Student: The target is human NLRP10, and the site mixes charged side chains with aromatic and aliphatic ones. How can a nanobody cover the oily parts while satisfying the polar groups it takes out of water?

The target sequence is: SLVVLQGSAGTGKTTLARKMVLDWATGTLYPGRFDYVFYVSCKEVVLLLESKLEQLLFWCCGDNQAPVTEILRQPERLLFILDGFDELQRPFEEKLKKRGLSPKESLLHLLIRRHTLPTCSLLITTRPLALRNLEPLLKQARHVHILGFSEEERARYFSSYFTDEKQADRAFDIVQKNDILYKACQVPGICWVVCSWLQGQMERGKVVLETPRNSTDIFMAYVSTFLPPDDDGGCSELSRHRVLRSLCSLAAEGIQHQRFLFEEAELRKHNLDGPRLAAFLSSNDYQLGLAIKKFYSFRHISFQDFFHAMSYLVKEDQ

The starting nanobody is: EVQLVESGGGLVQPGGSLRLSCAASGFTFSHYAMAWYRQAPGKGRELVAGITSEGYTSYADSVKGRFTISRDNAKNTLYLQMNSLRPEDTAVYYCAAQRSGFYTWGTPDYWGQGTLVTVSS

This is the structural model for those sequences.
């Protein structure tokens, strides 16, 4: 069967996909249904050295001794989770062209079109904007929408985020009084941003008189929390402004080239110190044959979109 | 039948070093991804470092540059070299084994009993 799981950025598609793999591995999800579950990050597929099915299996297993013949004996007992179809990168298509292959001949497209392993189960996660590129590849698919945290889940999140029950109650009360903010908190990533901002305000002894009124204000609260000035009149503000411009520049270049993974050299080109910017950039080590290489991405695709949009407001502020 | 036995823990001064070992038996060591977890008093277990069957490594941000995970498949042994130790590294360290691929660290199939590391002056 084929399921397309769609939802706006930050609604928990990747978290659900990763949790499904863990729950399957522990025997609590689909017991006895699948012999193997493979998680494939679409933004990382460009890192594959070859586009063969065996190489994908080795990549997913992290083991060149994976029993490929045994795995492929019963394809109906396989589940592939293709996470983030909307994050498939343009350099991957260019790599295919150099080998004389069209995008239609890529392993992922052959899987989705049911040309390779036609009896296997597929779960594809994506933002709705990418459906125009995905739907022509689909034969028969069930579509599922993720809405994010329920009201009960939001309350539980606030209770777990704050170690002090009184702080949690105050923070949640503030959020509940602003319908726009409360609704935005159904997105787990945004909920985290809001909690982090409120915790910072409470630790400073400040009374929250103004709450964010739109998604831009919420992201700006995040920026203010994690890129604060050290000294209002000192070099920290100049350094903060320079870092902000650099993040915007990286995001804009990435969007222009449809690129979501960045090498350390690219960060240096933009004068960014990846380890110091963990609140905005995630780093991961990836197995590329015998080598391990470090790549960075924005913590969430919505941050890349946000910094790209912000670049039009910041670059001429000198 | 499956055993993971940690050793090498102890009391050490801040800035010091320790080397943890984990002797494995009862399964085909070379087919498993291996990891070190730690649990500080009053906290949950956290993944510290992992290593695939092929030798590729991954580290938590809190230990990058200070800790080195390694494995010797001929001796069925996993190692953790811990340098520049800090008081916040104080925890019980657990060896863990997992058959699944290295992109998802699910619930390990096997756990050791743990070895205590205390960093204090």
């Amino acid at each position: 069967s084929l399921v397309v799981l769609q939802g706006s950025a930050g609604t928990g598609k990747t978290t659900l996909a990763r949790k499904m793999v863990l729950d399957w591995a522990t025997g609590t999800l689909y017991p006895g249904r699948f012999d193997y579950v493979f998680y494939v990050s679409c933004k990382e597929v460009v890192l594959l050295l070859e586009s063969k099915l065996e190489q994908l299996l080795f990549w997913c297993c992290g083991d060149n001794q994976a029993p490929v013949t045994e795995i492929l004996r019963q394809p109906e007992r396989l589940l592939f989770i293709l996470d983030g179809f909307d994050e498939l990168q343009r350099p991957f298509e260019e790599k295919l062209k150099k080998r004389g292959l069209s995008p239609k001949e890529s392993l992922l497209h052959l899987l989705i079109r049911r040309h390779t392993l036609p009896t296997c189960s597929l779960l594809i996660t994506t933002r709705p904007l990418a459906l125009r590129n995905l739907e022509p590849l689909l034969k028969q698919a069930r579509h599922v929408h993720i809405l994010g945290f329920s009201e009960e889940e939001r309350a539980r999140y606030f209770s777990s985020y704050f170690t002090d029950e009184k702080q949690a109650d105050r923070a949640f009360d503030i959020v509940q009084k602003n319908d726009i903010l409360y609704k935005a908190c159904q997105v787990p990533g945004i909920c985290w941003v809001v909690c982090s901002w409120l915790q910072g305000q409470m630790e400073r002894g400040k009374v929250v008189l103004e709450t964010p009124r739109n998604s831009t204000d919420i992201f700006m609260a995040y920026v203010s929390t994690f890129l604060p000035p050290d000294d209002d009149g000192g070099c920290s503000e100049l350094s903060r402004h320079r870092v902000l411009r650099s993040l915007c520049s990286l995001a804009a270049e990435g969007i222009q080239h449809q690129r979501f993974l960045f090498e350390e050299a690219e960060l240096r080109k933009h004068n960014l110190d990846g380890p110091r910017l963990a609140a905005f950039l995630s780093s991961n080590d990836y197995q590329l044959g015998l080598a391990i290489k470090k790549f960075y991405s924005f913590r969430h695709i919505s941050f890349q979109d946000f910094f790209h949009a912000m670049s039009y407001l910041v670059k001429e502020d000198q | 039948e499956v055993q993971l036995v940690e050793s090498g823990g102890g009391l050490v001064q801040p800035g010091g070093s320790l080397r943890l070992s984990c002797a494995a038996s009862g399964f085909t060591f070379s087919h498993y991804a291996m990891a070190w977890y730690r649990q500080a008093p009053g906290k949950g277990r956290e993944l510290v470092a992992g290593i695939t069957s092929e030798g590729y490594t991954s580290y938590a941000d809190s230990v990058k540059g200070r800790f080195t995970i390694s494995r010797d498949n001929a001796k069925n042994t996993l190692y953790l070299q811990m340098n520049s130790l800090r008081p916040e590294d104080t925890a019980v360290y657990y060896c863990a084994a997992q058959r699944s691929g290295f992109y998802t660290w699910g619930t390990p199939d096997y756990w050791g009993q743990g070895t205590l590391v205390t960093v204090s002056s």

Tutor: Every structure and effect we discuss comes from prediction, with no binding measurements behind it. Numbering is sequential along each chain and follows no antibody scheme. Each mutant is compared with the parent sequence, meaning the best design so far. The starting nanobody has no reliable placement on the target.

Student: What does A33W in CDR1 do?

Tutor: Predicted binding stays just as poor. Tryptophan offers far more surface than alanine, but neither version settles into a pose whose contacts can be trusted.

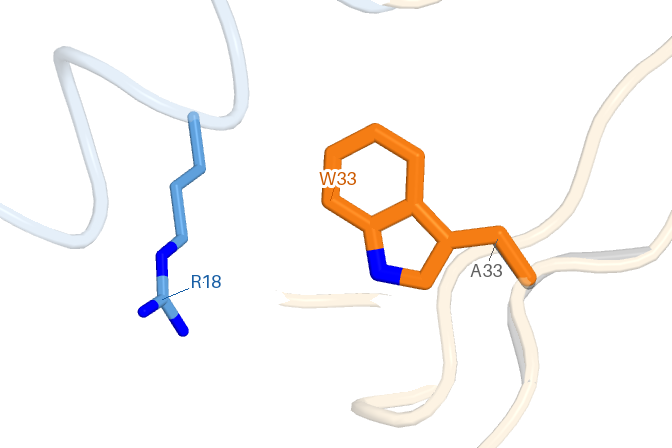
A33W near target R18, with the old binder overlaid on the new pose, the old side chain gray, the new one orange and the target blue. These views use one predicted model apiece and draw its polar contacts as dashes; a bond that most other predictions lack is treated as absent in the text.

Student: And Q98L in CDR3?

Tutor: Predicted affinity is no better. Trading an amide for a hydrophobic side chain leaves the placement uncertain.

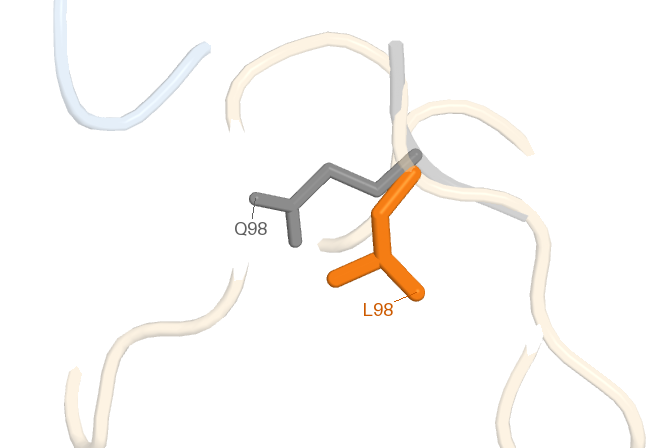
Q98L, with the old binder overlaid and no target residue near enough to draw.

Student: How about G50A in CDR2?

Tutor: It is predicted to bind equally poorly. The added methyl group yields no dependable pose, so the start remains the parent sequence.

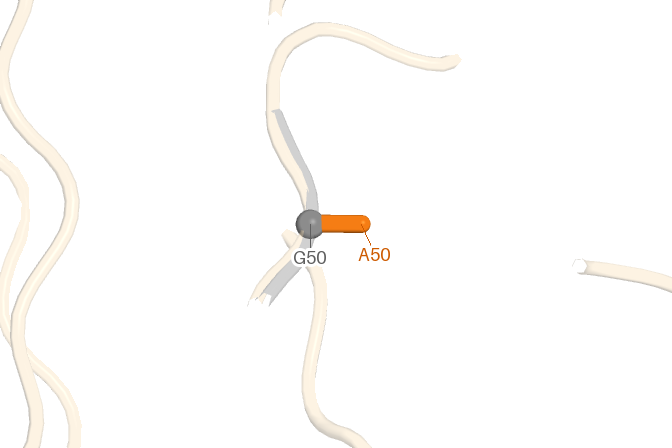
G50A, with the old binder overlaid and no target residue within drawing range.

Student: What about T107Y, D109R and Y110S together in CDR3?

Tutor: Predicted affinity is far higher, and this becomes the parent sequence. There is now a defined pose, with Y107 lying against target Y36, C61 and P67. R109 only grazes target G62, D63 and Q287, and S110 makes no lasting contact. An aromatic ring plausibly suits that nonpolar patch, and removing a negative charge near target D63 may help, but no single change can take the credit.

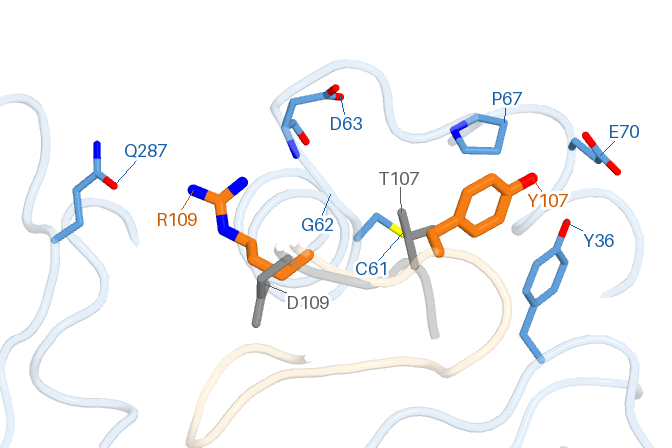
T107Y and D109R, with the old binder overlaid, beside target Y36, C61, G62, D63 and P67.

Student: What happens with R109N?

Tutor: Predicted affinity is about the same, so R109 stays. Where arginine made glancing contacts, asparagine hydrogen-bonds to the backbone of target C60 and rests on G62. Other hydrogen bonds appear, but binder S53 loses its bond to target R18, and framework L47 leaves target A25 and T26. The gains and losses may cancel.

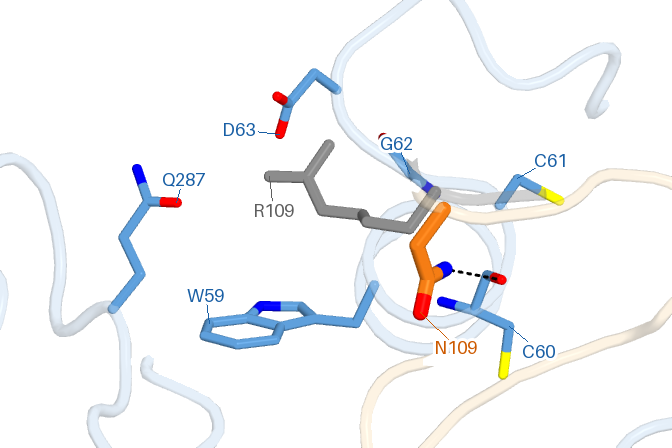
R109N beside target W59, C60, G62 and D63.

Student: And S53D in CDR2?

Tutor: It is predicted to stabilize the complex slightly and is carried forward. Serine's hydrogen bond to target R18 becomes a salt bridge, and a carboxylate is a natural partner for arginine. Meanwhile, binder E54 gives up its own salt bridge to R18 and hydrogen-bonds to target T15. That exchange of partners may be why the gain is small.

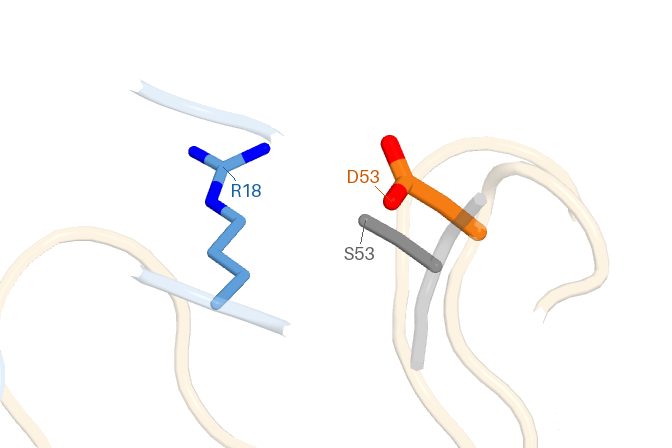
S53D beside target R18.

Student: What do D53S, S100M and S110H do together?

Tutor: Predicted affinity hardly moves, and the parent sequence stands. Position 53 loses its salt bridge, but binder E54 pairs with target R18 again, which may compensate. In CDR3, M100 sits against target N284, which serine only brushed, while H110 finds no steady partner.

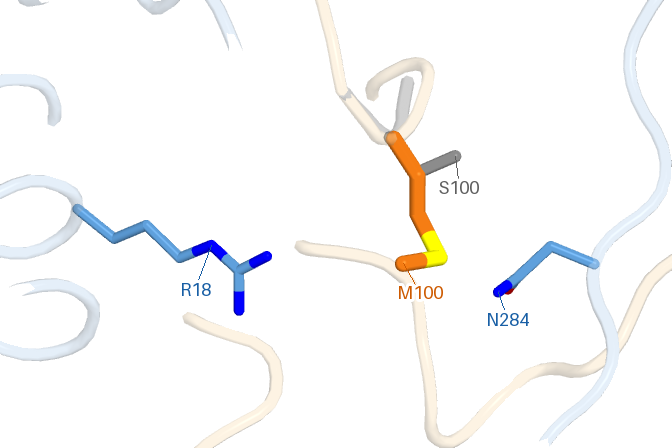
S100M near target R18 and N284.

Student: What about H31E, D53S and S110Y?

Tutor: This mutant is predicted to bind about as tightly, and it is not kept. In CDR1, glutamate rests on target S282 as histidine did. Binder E54 again takes over the salt bridge to target R18, and Y110 makes no consistent contact.

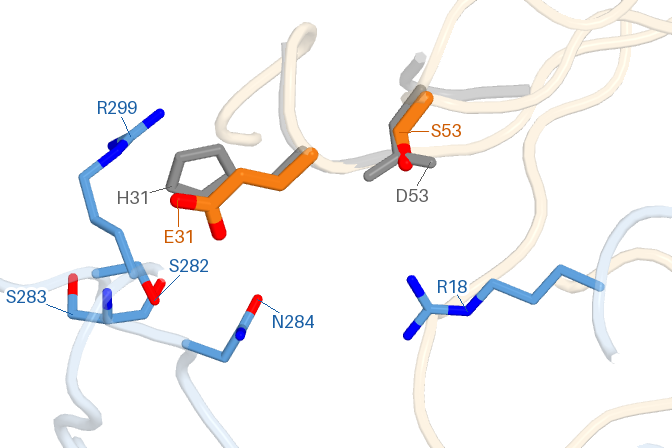
H31E and D53S with target R18, S282, N284 and R299.

Student: And D53Y, S100E and S110H?

Tutor: They are predicted to destabilize the complex and are dropped. Y53 cannot keep the salt bridge and only skims target R18 and N284, while binder E54 loses target T15. E100 gains a salt bridge to R18 but sits near the negative charge of target E44, and H110 remains unengaged. The bulky tyrosine, or charge repulsion in this particular pose, could be responsible.

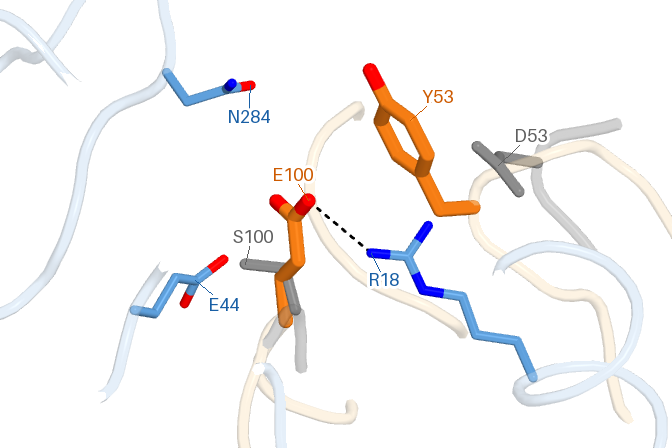
S100E and D53Y with target R18, E44 and N284.

Student: How does S100E fare with G106N?

Tutor: This mutant is predicted to bind slightly more tightly and becomes the parent sequence. S100 only brushed the target, whereas E100 forms a salt bridge with its R18 and a hydrogen bond with its S282. Further along CDR3, G106 had no steady contact, but N106 lies against target W24 and Y36 and hydrogen-bonds to the backbone of D35. Either change could account for the gain.

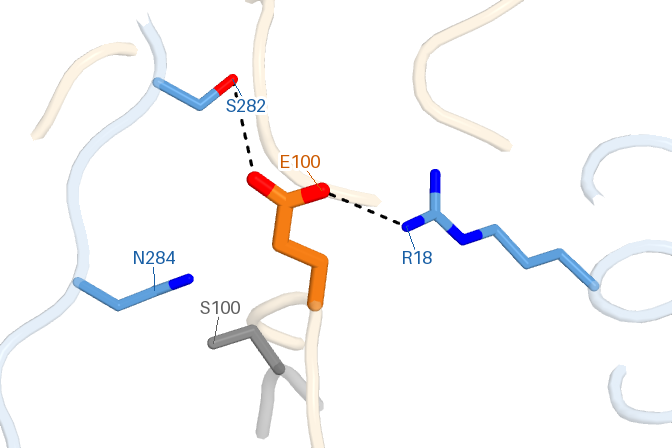
S100E with target R18, S282 and N284.

Student: What about D53S, N106G and S110Y?

Tutor: Predicted affinity is slightly lower, so the parent sequence holds. Glycine gives up the contacts with target W24, D35 and Y36, S53 loses the salt bridge to target R18, and Y110 adds no contact. D53S and S110Y were tolerated in an earlier combination, so losing asparagine is the likelier cause.

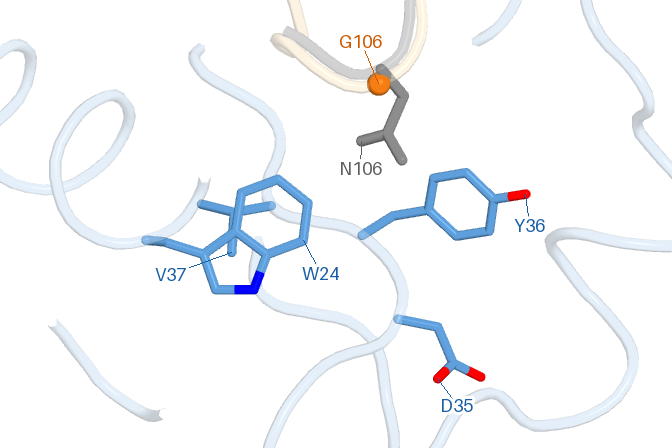
N106G beside target W24, D35, Y36 and V37.

Student: What comes of Y59F with G101Q?

Tutor: Predicted affinity is essentially unchanged, and neither is kept. In CDR2, F59 loses the backbone hydrogen bond that tyrosine made to target T28. Q101 keeps glycine's backbone pairing with target S41, adds packing against E44 and Y286, and hydrogen-bonds to N284. Other contacts form too, though binder F102 loses target L48. Extra contacts need not raise predicted affinity.

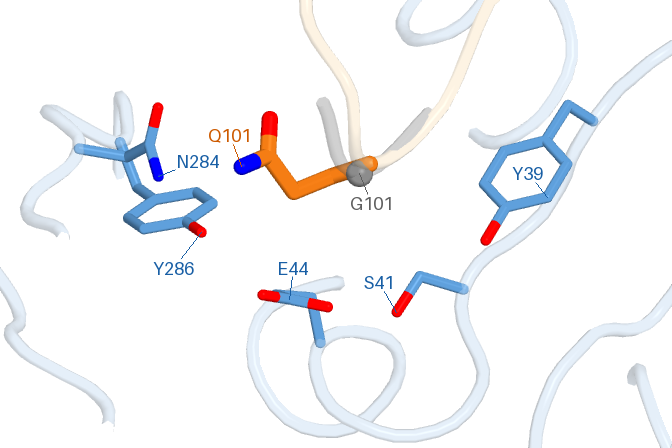
G101Q with target Y39, S41, E44, N284 and Y286.

Student: And A33S, D53S and S110Y?

Tutor: The complex is predicted to be about as stable, so the parent sequence stays. Positions 33 and 110 have no steady contact before or after. S53 loses the salt bridge, but binder E100 now also packs against target R18, which may soften the loss.

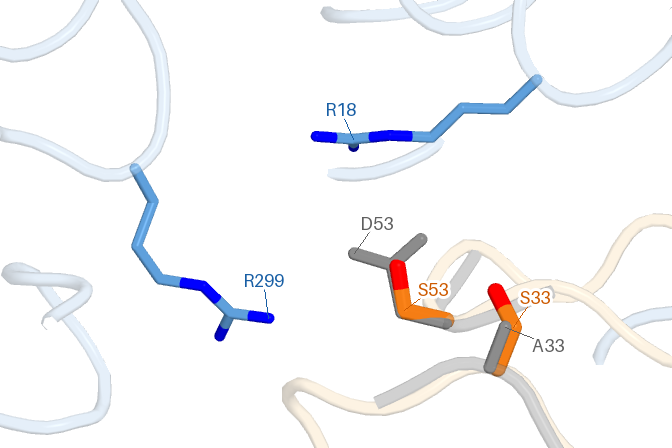
D53S and A33S with target R18 and R299.

Student: What about D53S, E100Q and S110Y?

Tutor: Predicted affinity stays level, and the changes are not adopted. Positions 53 and 100 both lose their salt bridges to target R18, Q100 lacks the hydrogen bond to target S282, and Y110 remains unengaged. Binder E54 switches from target T15 to R18, so one acidic partner may be enough.

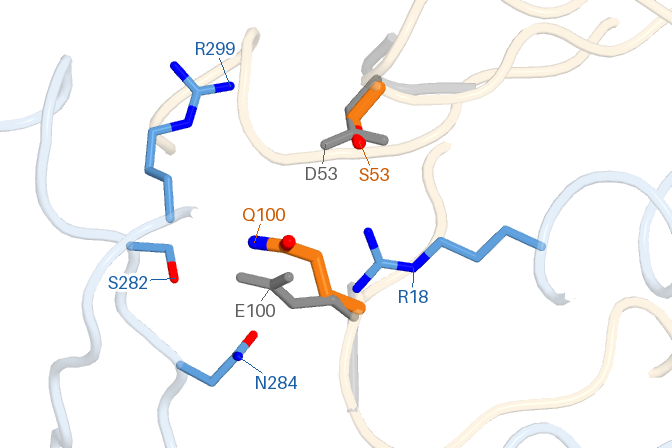
E100Q and D53S with target R18, S282, N284 and R299.

Student: Which design is best overall?

Tutor: The one carrying S53D, S100E, G106N, T107Y, D109R and Y110S. Its interface is confidently modelled, and its predicted affinity is far higher than that of the start.

Its sequence is: EVQLVESGGGLVQPGGSLRLSCAASGFTFSHYAMAWYRQAPGKGRELVAGITDEGYTSYADSVKGRFTISRDNAKNTLYLQMNSLRPEDTAVYYCAAQREGFYTWNYPRSWGQGTLVTVSS

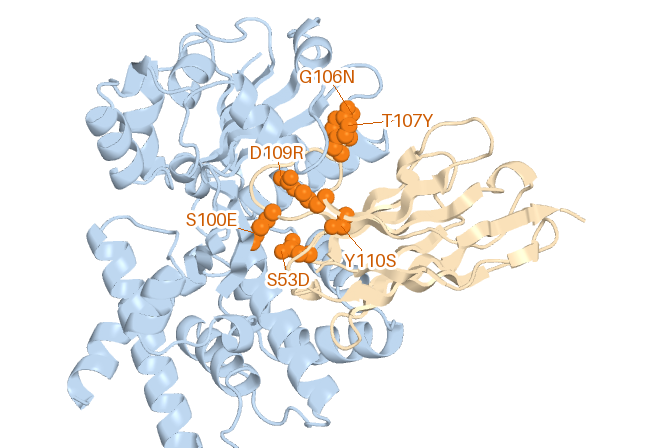
The final complex, with the target pale blue, the binder pale orange and the side chains that differ from the start as orange spheres.

Student: So what does this target want from a binder?

Tutor: The predictions favor a CDR3 that combines backbone pairing with aromatic packing. Binder G101, Y103 and T104 pair with the backbone of target S41, Y39 and C60. Binder F102 nestles among target V40, V45, L56 and W59, and binder W105 covers target V21, L22 and A25. Positions 102 to 105 were never varied, so their importance is inferred from contacts.

Beside that core, the predictions favor a small amide at 106 and an aromatic ring at 107, though both arrived with other changes. They also favor an acidic partner for target R18, which binder position 53, 54 or 100 can supply. Positions 31, 109 and 110 tolerate the alternatives tried once a pose is established.

The things to avoid, judging from combined changes, are a bulky aromatic at 53 and glycine at 106. An acid at 100 appears best placed where it reaches target R18 without crowding target E44.